# Designing a nanobody against a DUF7793 protein

The target was the DUF7793 domain-containing protein of Aquaticitalea lipolytica.

Target sequence: MFFGIAIDFPFVTENVMTKQIQLDRVKFWRDNGVLFCKVQNSDNGQVIKKDNINDYIKAITTLSNGEYYPLLIDFRDVDNKDTISQVRLLANNTELKSVILSKSFVVNSAFMQFMLVVLHGIYDPIIPNKVFKNFESAFQYSVEINQIFNAHS

Starting nanobody, numbered sequentially along the chain: QVQLVETGGGLVQTGGSLRLSCKASGRTSSLDIMGWFRQAPGKERDFVAKIDISLRRTTYADSVKGRFTISRDNASNMVYLLMNNLKPEDTAVYYCAATEYFIYNALSVEDYEYWGQGTQVTVSS

Predicted starting complex, target first:
Amino acid sequence: MFFGIAIDFPFVTENVMTKQIQLDRVKFWRDNGVLFCKVQNSDNGQVIKKDNINDYIKAITTLSNGEYYPLLIDFRDVDNKDTISQVRLLANNTELKSVILSKSFVVNSAFMQFMLVVLHGIYDPIIPNKVFKNFESAFQYSVEINQIFNAHS
Amino acid sequence: QVQLVETGGGLVQTGGSLRLSCKASGRTSSLDIMGWFRQAPGKERDFVAKIDISLRRTTYADSVKGRFTISRDNASNMVYLLMNNLKPEDTAVYYCAATEYFIYNALSVEDYEYWGQGTQVTVSS
């Protein structure tokens, strides 16, 4: 279903099908000027590994289609024990930051937000890394980044 | 895998009220949008109402705004459509729909991955 060629089904348009990419337990799509990444939990620990990030970058560049958008990464379904390391891998990846405007991580608690920001210090002086405890705030921030960067088109 | 089952359809007189229910089962924790569509005889399936779980936002088609109310019970994975002041033109099969990923303007059939079998609503003169 998600191989980059749309097939005409009664409930799906070609454009919607080609704008969603599933890579194992990670789903990417673009909507409203924001790139979304939803990470599903895994019993086997980390879903996001260093070796997988190049595939995620390919998905992002395909969905961006020559433009740059903010990335919202939803970790709300991921167990706390697995979240910190995966967020740090994404936050610190130099190749990923070259293809996006910002990274907004959504986590399931204020405790995880504190752990990531204060104790594990996911800072990037060029491409903002931000951690949110609710989706609405991350989405609003991402829309604002897109409007600031892309408003002159 | 998500299954949706609608209940609450039936025959009602003009001006009457019905409440439709949609029970979601299976891997429901990943759902982000739930909503209702309807298909009148000889017409296409049209948007009625939706609720964005992540944004906690409701959206209605103009033809039902002010008369219909969508709501959700997180604990039971139930979505409801309260239909007040029903008119003969509301006669249709009503379908519950859901999708796992956020789309800001999910107003088209193509935006939804999961569908129920439908429940008939008939509004008599």

The complexes described here were modeled, and every binding outcome is a prediction drawn from them.

## CDR3 along the target's W29, D31 and F139

The first mutant carried I103L, at a CDR3 residue that packed against the target's D31. It was predicted to bind more tightly and became the parent sequence. Leucine kept the same contact, while the binder's S30 lost a backbone hydrogen bond to the target's K38, so the contacts did not explain the gain. Moving the side-chain branch away from the backbone may have suited the loop.

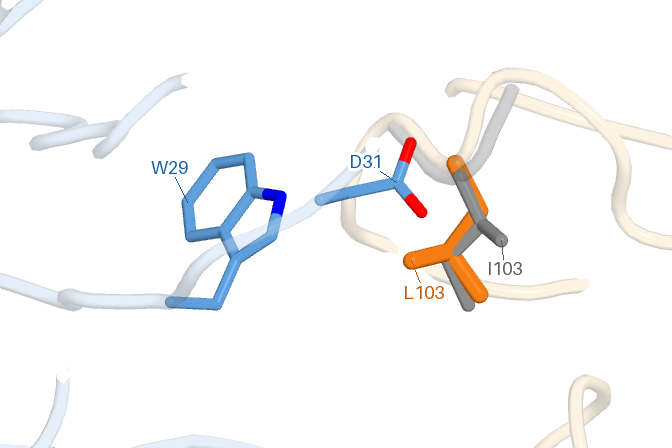
I103L beside the target's W29 and D31, with the old side chain gray, the new one orange and target residues blue. These views use one predicted model apiece and draw its polar contacts as dashes; the discussion ignores those that don't recur across predictions.

Next came Y104R. The tyrosine made a backbone hydrogen bond to the target's D31 and packed against its N32 and F139. This mutant ranked far worse, with no reliable binding arrangement. Although arginine might seem a good partner for a nearby aspartate, it probably could not replace an aromatic ring against F139.

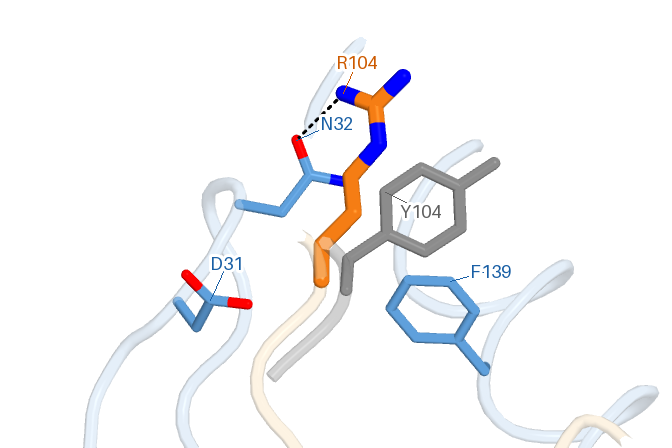
Y104R with the target's D31, N32 and F139.

The third mutant combined E100D, Y101F, F102L and Y104W. E100 only grazed the target's K27, and Y101 lay against the target's Q20, K27 and W29. F102 hydrogen-bonded through its backbone to that same W29 and packed against the target's F36, F135 and F139, the last shared with Y104. The result was a much poorer predicted binder that could not be placed with confidence. Each substitution was chemically conservative, but together they reshaped much of the contact surface, and none could be blamed individually.

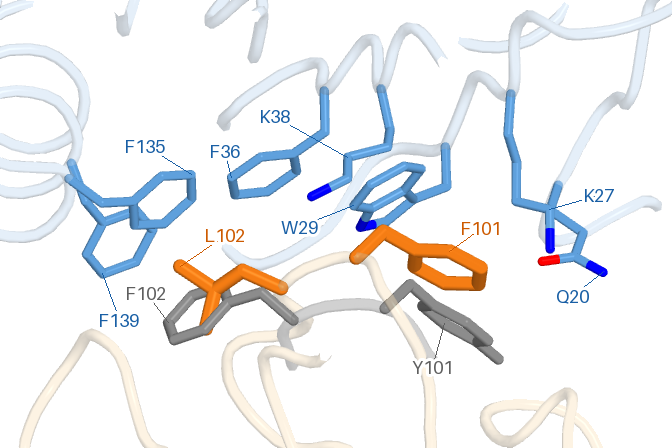
F102L and Y101F among the target's Q20, K27, W29, F36, F135 and F139.

R56G, Y101P, F102I and Y104T then replaced the same three aromatic residues, along with a CDR2 arginine that formed a salt bridge to the target's E136. This mutant scored far below the parent sequence, and its position on the target was uncertain. Losing three rings and a charge pair plausibly left too little to hold it.

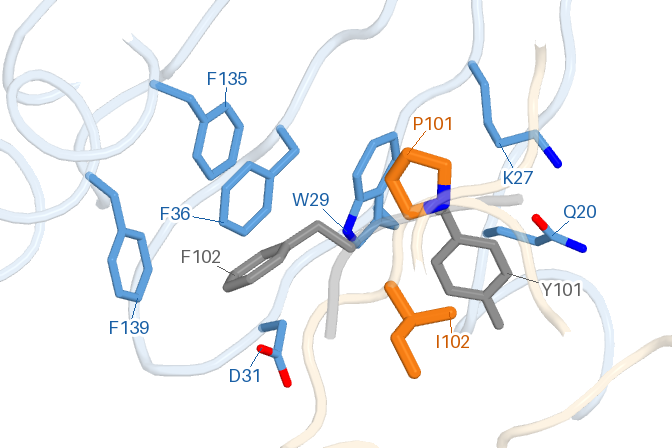
F102I and Y101P overlaid on the parent's pose, near the target's K27, W29, F36, F135 and F139.

F102I was also tested alone, changing the residue that met three target phenylalanines. Predicted binding was far weaker, and no dependable complex emerged. Hydrophobicity was apparently insufficient here: the shorter, branched isoleucine probably could not span the aromatic cluster as a flat ring did.

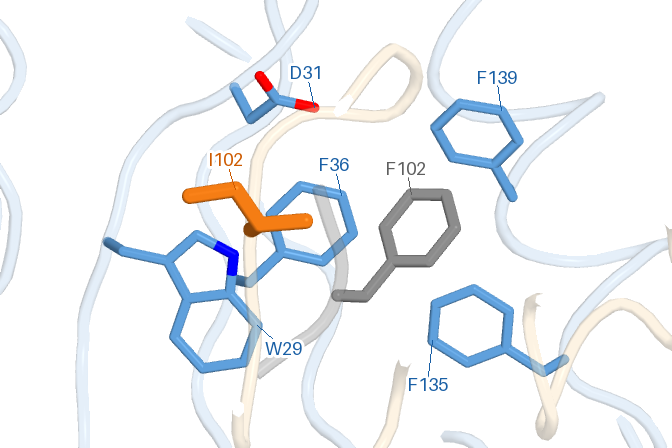
F102I overlaid on the parent's pose, with the target's W29, F36, F135 and F139.

Another mutant joined L103I and Y104R, both beside the target's D31, with D111N and E113D. The binder's D111 had no persistent contact, whereas E113 formed a salt bridge with the target's K27. It underperformed badly in silico and lacked a convincing orientation. Y104R had done as much alone, so little could be learned about the other three substitutions.

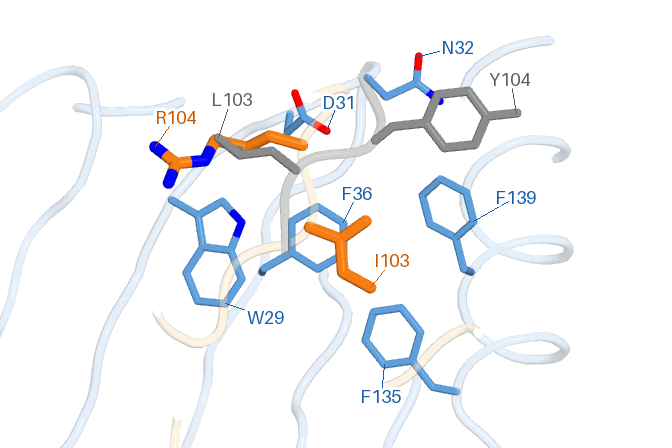
Y104R and L103I overlaid on the parent's pose, near the target's W29, D31, N32 and F139.

Y104P changed the tyrosine that bonded to the target's D31 and rested on its N32 and F139. The mutant ranked far worse, leaving the binding mode unresolved. Proline lacks both an aromatic ring and a backbone NH, and it restricts loop shape, any of which could have mattered.

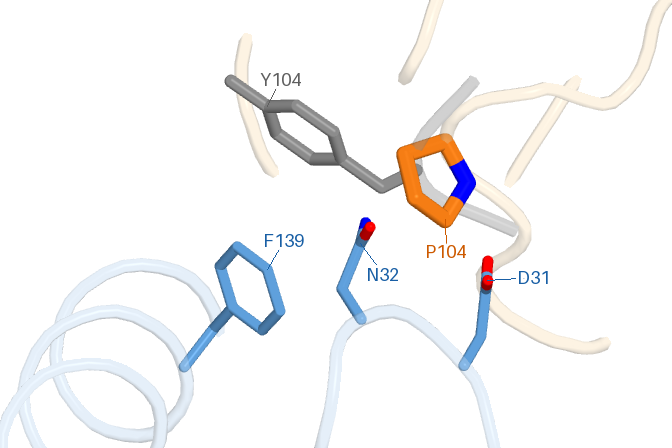
Y104P with the target's D31, N32 and F139.

Y104K put a flexible, positive side chain in place of the same ring. It too was predicted to bind much more weakly, without a trustworthy model of the complex. Arginine, proline and lysine all removed the aromatic packing against the target's F139 and N32, making that the simplest shared explanation.

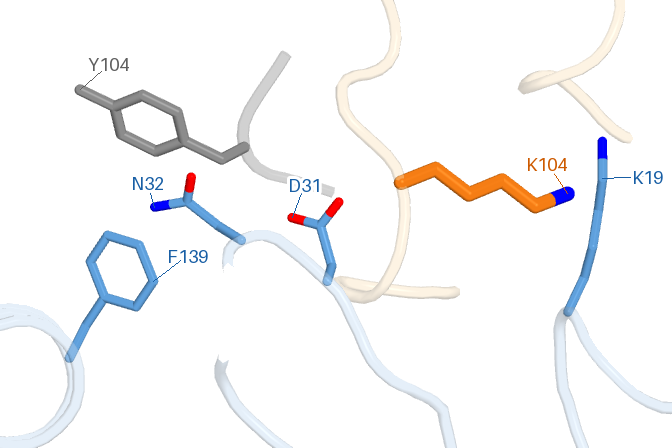
Y104K overlaid on the parent's pose, with the target's K19, D31, N32 and F139.

## CDR2 and CDR1 around the target's F135, R76 and K38

S54P altered a CDR2 serine that hydrogen-bonded to the target's R76 and packed against its F135. This mutant scored far above the parent sequence and replaced it. Proline gave up the hydrogen bond but stayed against F135. The binder's D32 now formed a salt bridge with R76, despite approaching the target's like-charged D74. The binder's E100 gained a backbone hydrogen bond to the target's K38, while Y101 lost touch with the target's Q20. Proline's nonpolar ring may have suited F135 and stiffened the loop, leaving R76 free for a charged partner.

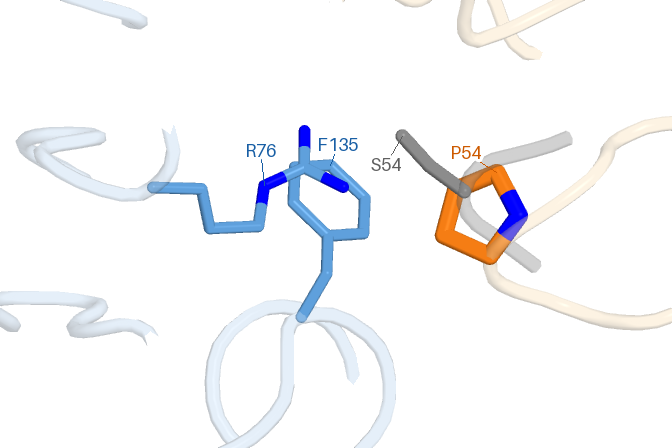
S54P beside the target's R76 and F135.

The following mutant combined R27I, P54S, F102Y and Y104K. The binder's R27, in CDR1, had no lasting contact at this stage, while P54 and F102 touched the target's F135 and Y104 touched its F139. The mutant was a far poorer predicted binder, with no clear placement. It reversed the proline substitution and included the unfavorable Y104K, so the effects of R27I and F102Y remained unknown.

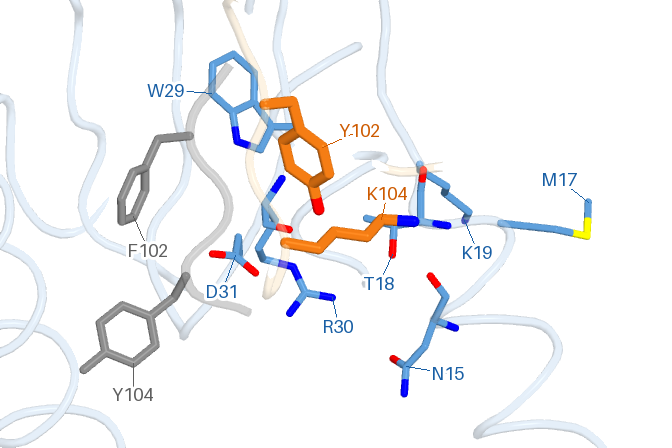
F102Y and Y104K overlaid on the parent's pose, near the target's M17, T18, K19, W29 and D31.

S30G, D32W, Y101F and Y104D were tried together. The binder's S30 had regained its backbone hydrogen bond to the target's K38, and the binder's D32 formed salt bridges with both K38 and R76. Y101 touched the target's K27 and W29, and Y104 still bonded to its D31. This mutant ranked far worse, and the modeling gave no credible fit. Removing two salt bridges and placing a negative charge near the target's D31 were both plausible causes, though neither was isolated.

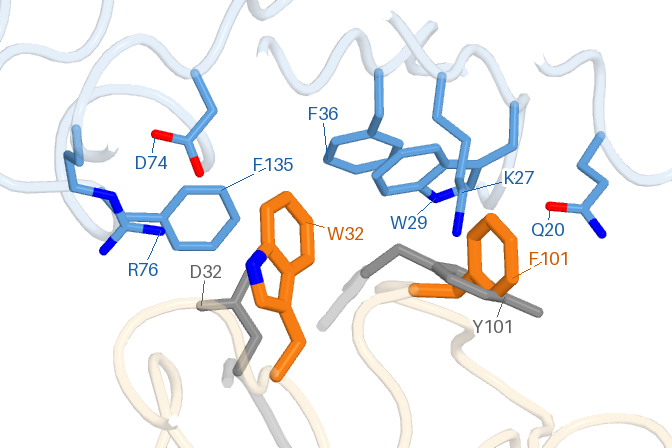
Y101F and D32W near the target's K27, W29, F36, D74, R76 and F135.

## CDR3 between the target's K38 and D31

E100P, F102Y, L103Y and Y104W changed three residues whose backbones bonded to the target's K38, W29 and D31, plus the leucine resting on D31. Predicted binding was much weaker, and the interface could not be modeled reliably. Three enlarged side chains may have crowded the site, or proline may have distorted the backbone.

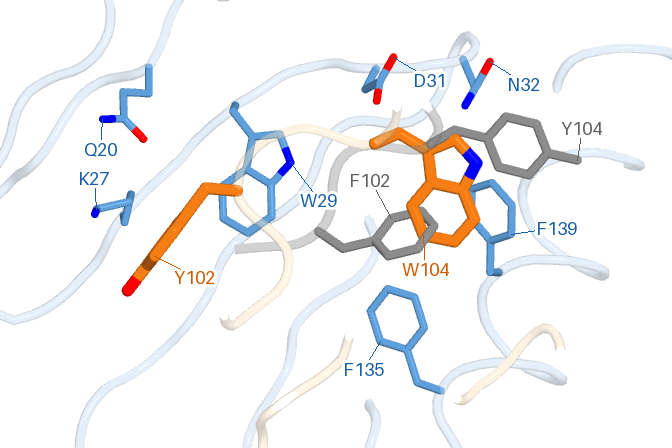
F102Y and Y104W with the target's W29, D31, N32, F135 and F139.

L103Q made the residue against the target's D31 polar. The mutant ranked about level with the parent sequence, which was retained. Glutamine touched the target's W29 as well as D31, and the binder's S30 gained a hydrogen bond to the target's D77, without a clear predicted benefit. Position 103 apparently did not require a hydrophobic side chain. Leucine and glutamine both lack isoleucine's branch next to the backbone, which may have mattered more.

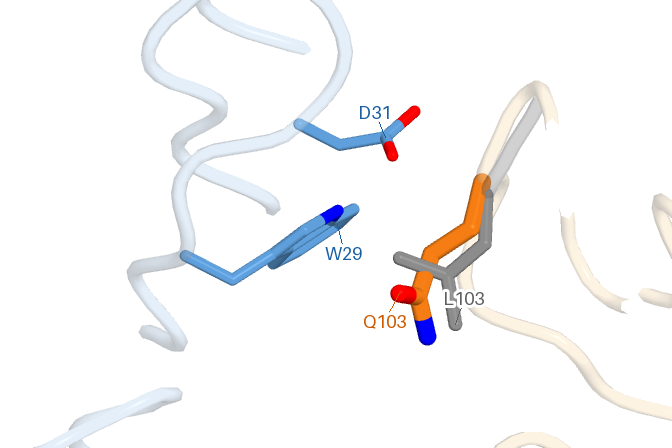
L103Q beside the target's W29 and D31.

The next mutant carried L31I, T99L, E100Y and Y101I. The binder's L31 and T99 had no regular target contacts, E100 bonded through its backbone to the target's K38, and Y101 packed against the target's K27 and W29. It outperformed the parent sequence in silico, and all four substitutions were carried forward.

Y100 kept the backbone bond and added packing against K38, while I101 touched the target's Q20 as well as K27 and W29. The binder's I31 and L99 still made no steady contact. Elsewhere, the binder's S29 gained a hydrogen bond to the target's D77, and its L103 and E110 reached the target's T18 and M17, respectively. A tyrosine ring can lie along a lysine's hydrocarbon chain, and the broader contact may have helped, but no single substitution could be credited. Position 101 evidently could do without an aromatic ring in this setting.

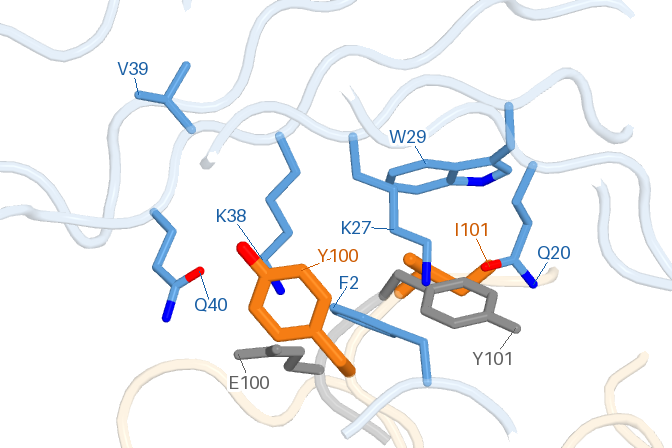
Y101I and E100Y with the target's Q20, K27, W29, K38, V39 and Q40.

L107V shortened a CDR3 residue with no sustained target contact. Predicted binding was essentially unchanged, and leucine was kept. Valine made no steady contact either, which probably explained the indifference.

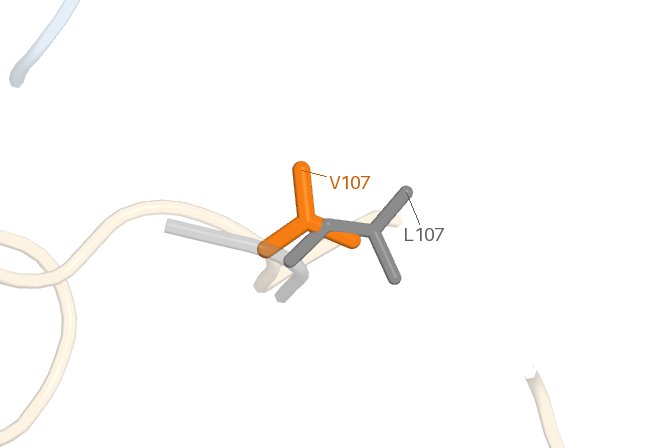
L107V, with no target residue close enough to be drawn.

## The whole interface

The best design carried L31I, S54P, T99L, E100Y, Y101I and I103L. It ranked far better than the starting nanobody, and its interface was predicted with confidence.

Final sequence: QVQLVETGGGLVQTGGSLRLSCKASGRTSSIDIMGWFRQAPGKERDFVAKIDIPLRRTTYADSVKGRFTISRDNASNMVYLLMNNLKPEDTAVYYCAALYIFLYNALSVEDYEYWGQGTQVTVSS

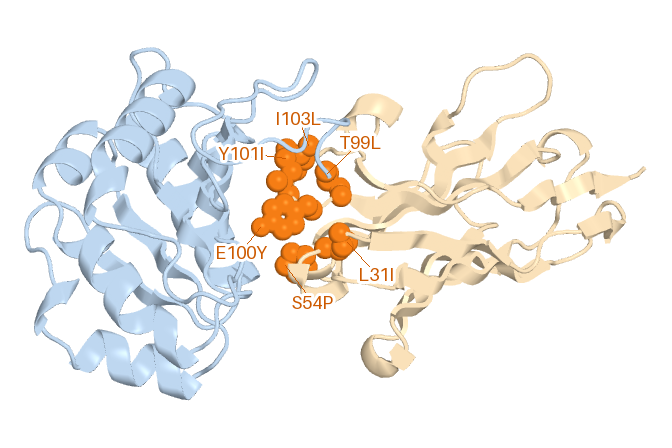
The final complex, with the target pale blue, the binder pale orange and side chains that differ from the start shown as orange spheres.

The predictions favored a binder that covered the target's aromatic patch of F36, F135 and F139 with F102 and Y104, while its backbone hydrogen-bonded to the target's W29, D31 and K38. Nonpolar P54 and L55 extended this cover, with proline clearly preferred over serine at 54. Leucine or glutamine suited position 103, and aromatic Y100 with aliphatic I101 was favored as part of a combined change.

Around this core, the models paired the binder's D32 with the target's K38 and R76, E113 with the target's K27, and the binder's R27 and S29 with the target's D77, although none of these binder residues was tested alone. The predictions argued most strongly against isoleucine at 102 and a positive residue or proline at 104. No mutant that altered either of those two aromatic residues kept a confidently modeled interface.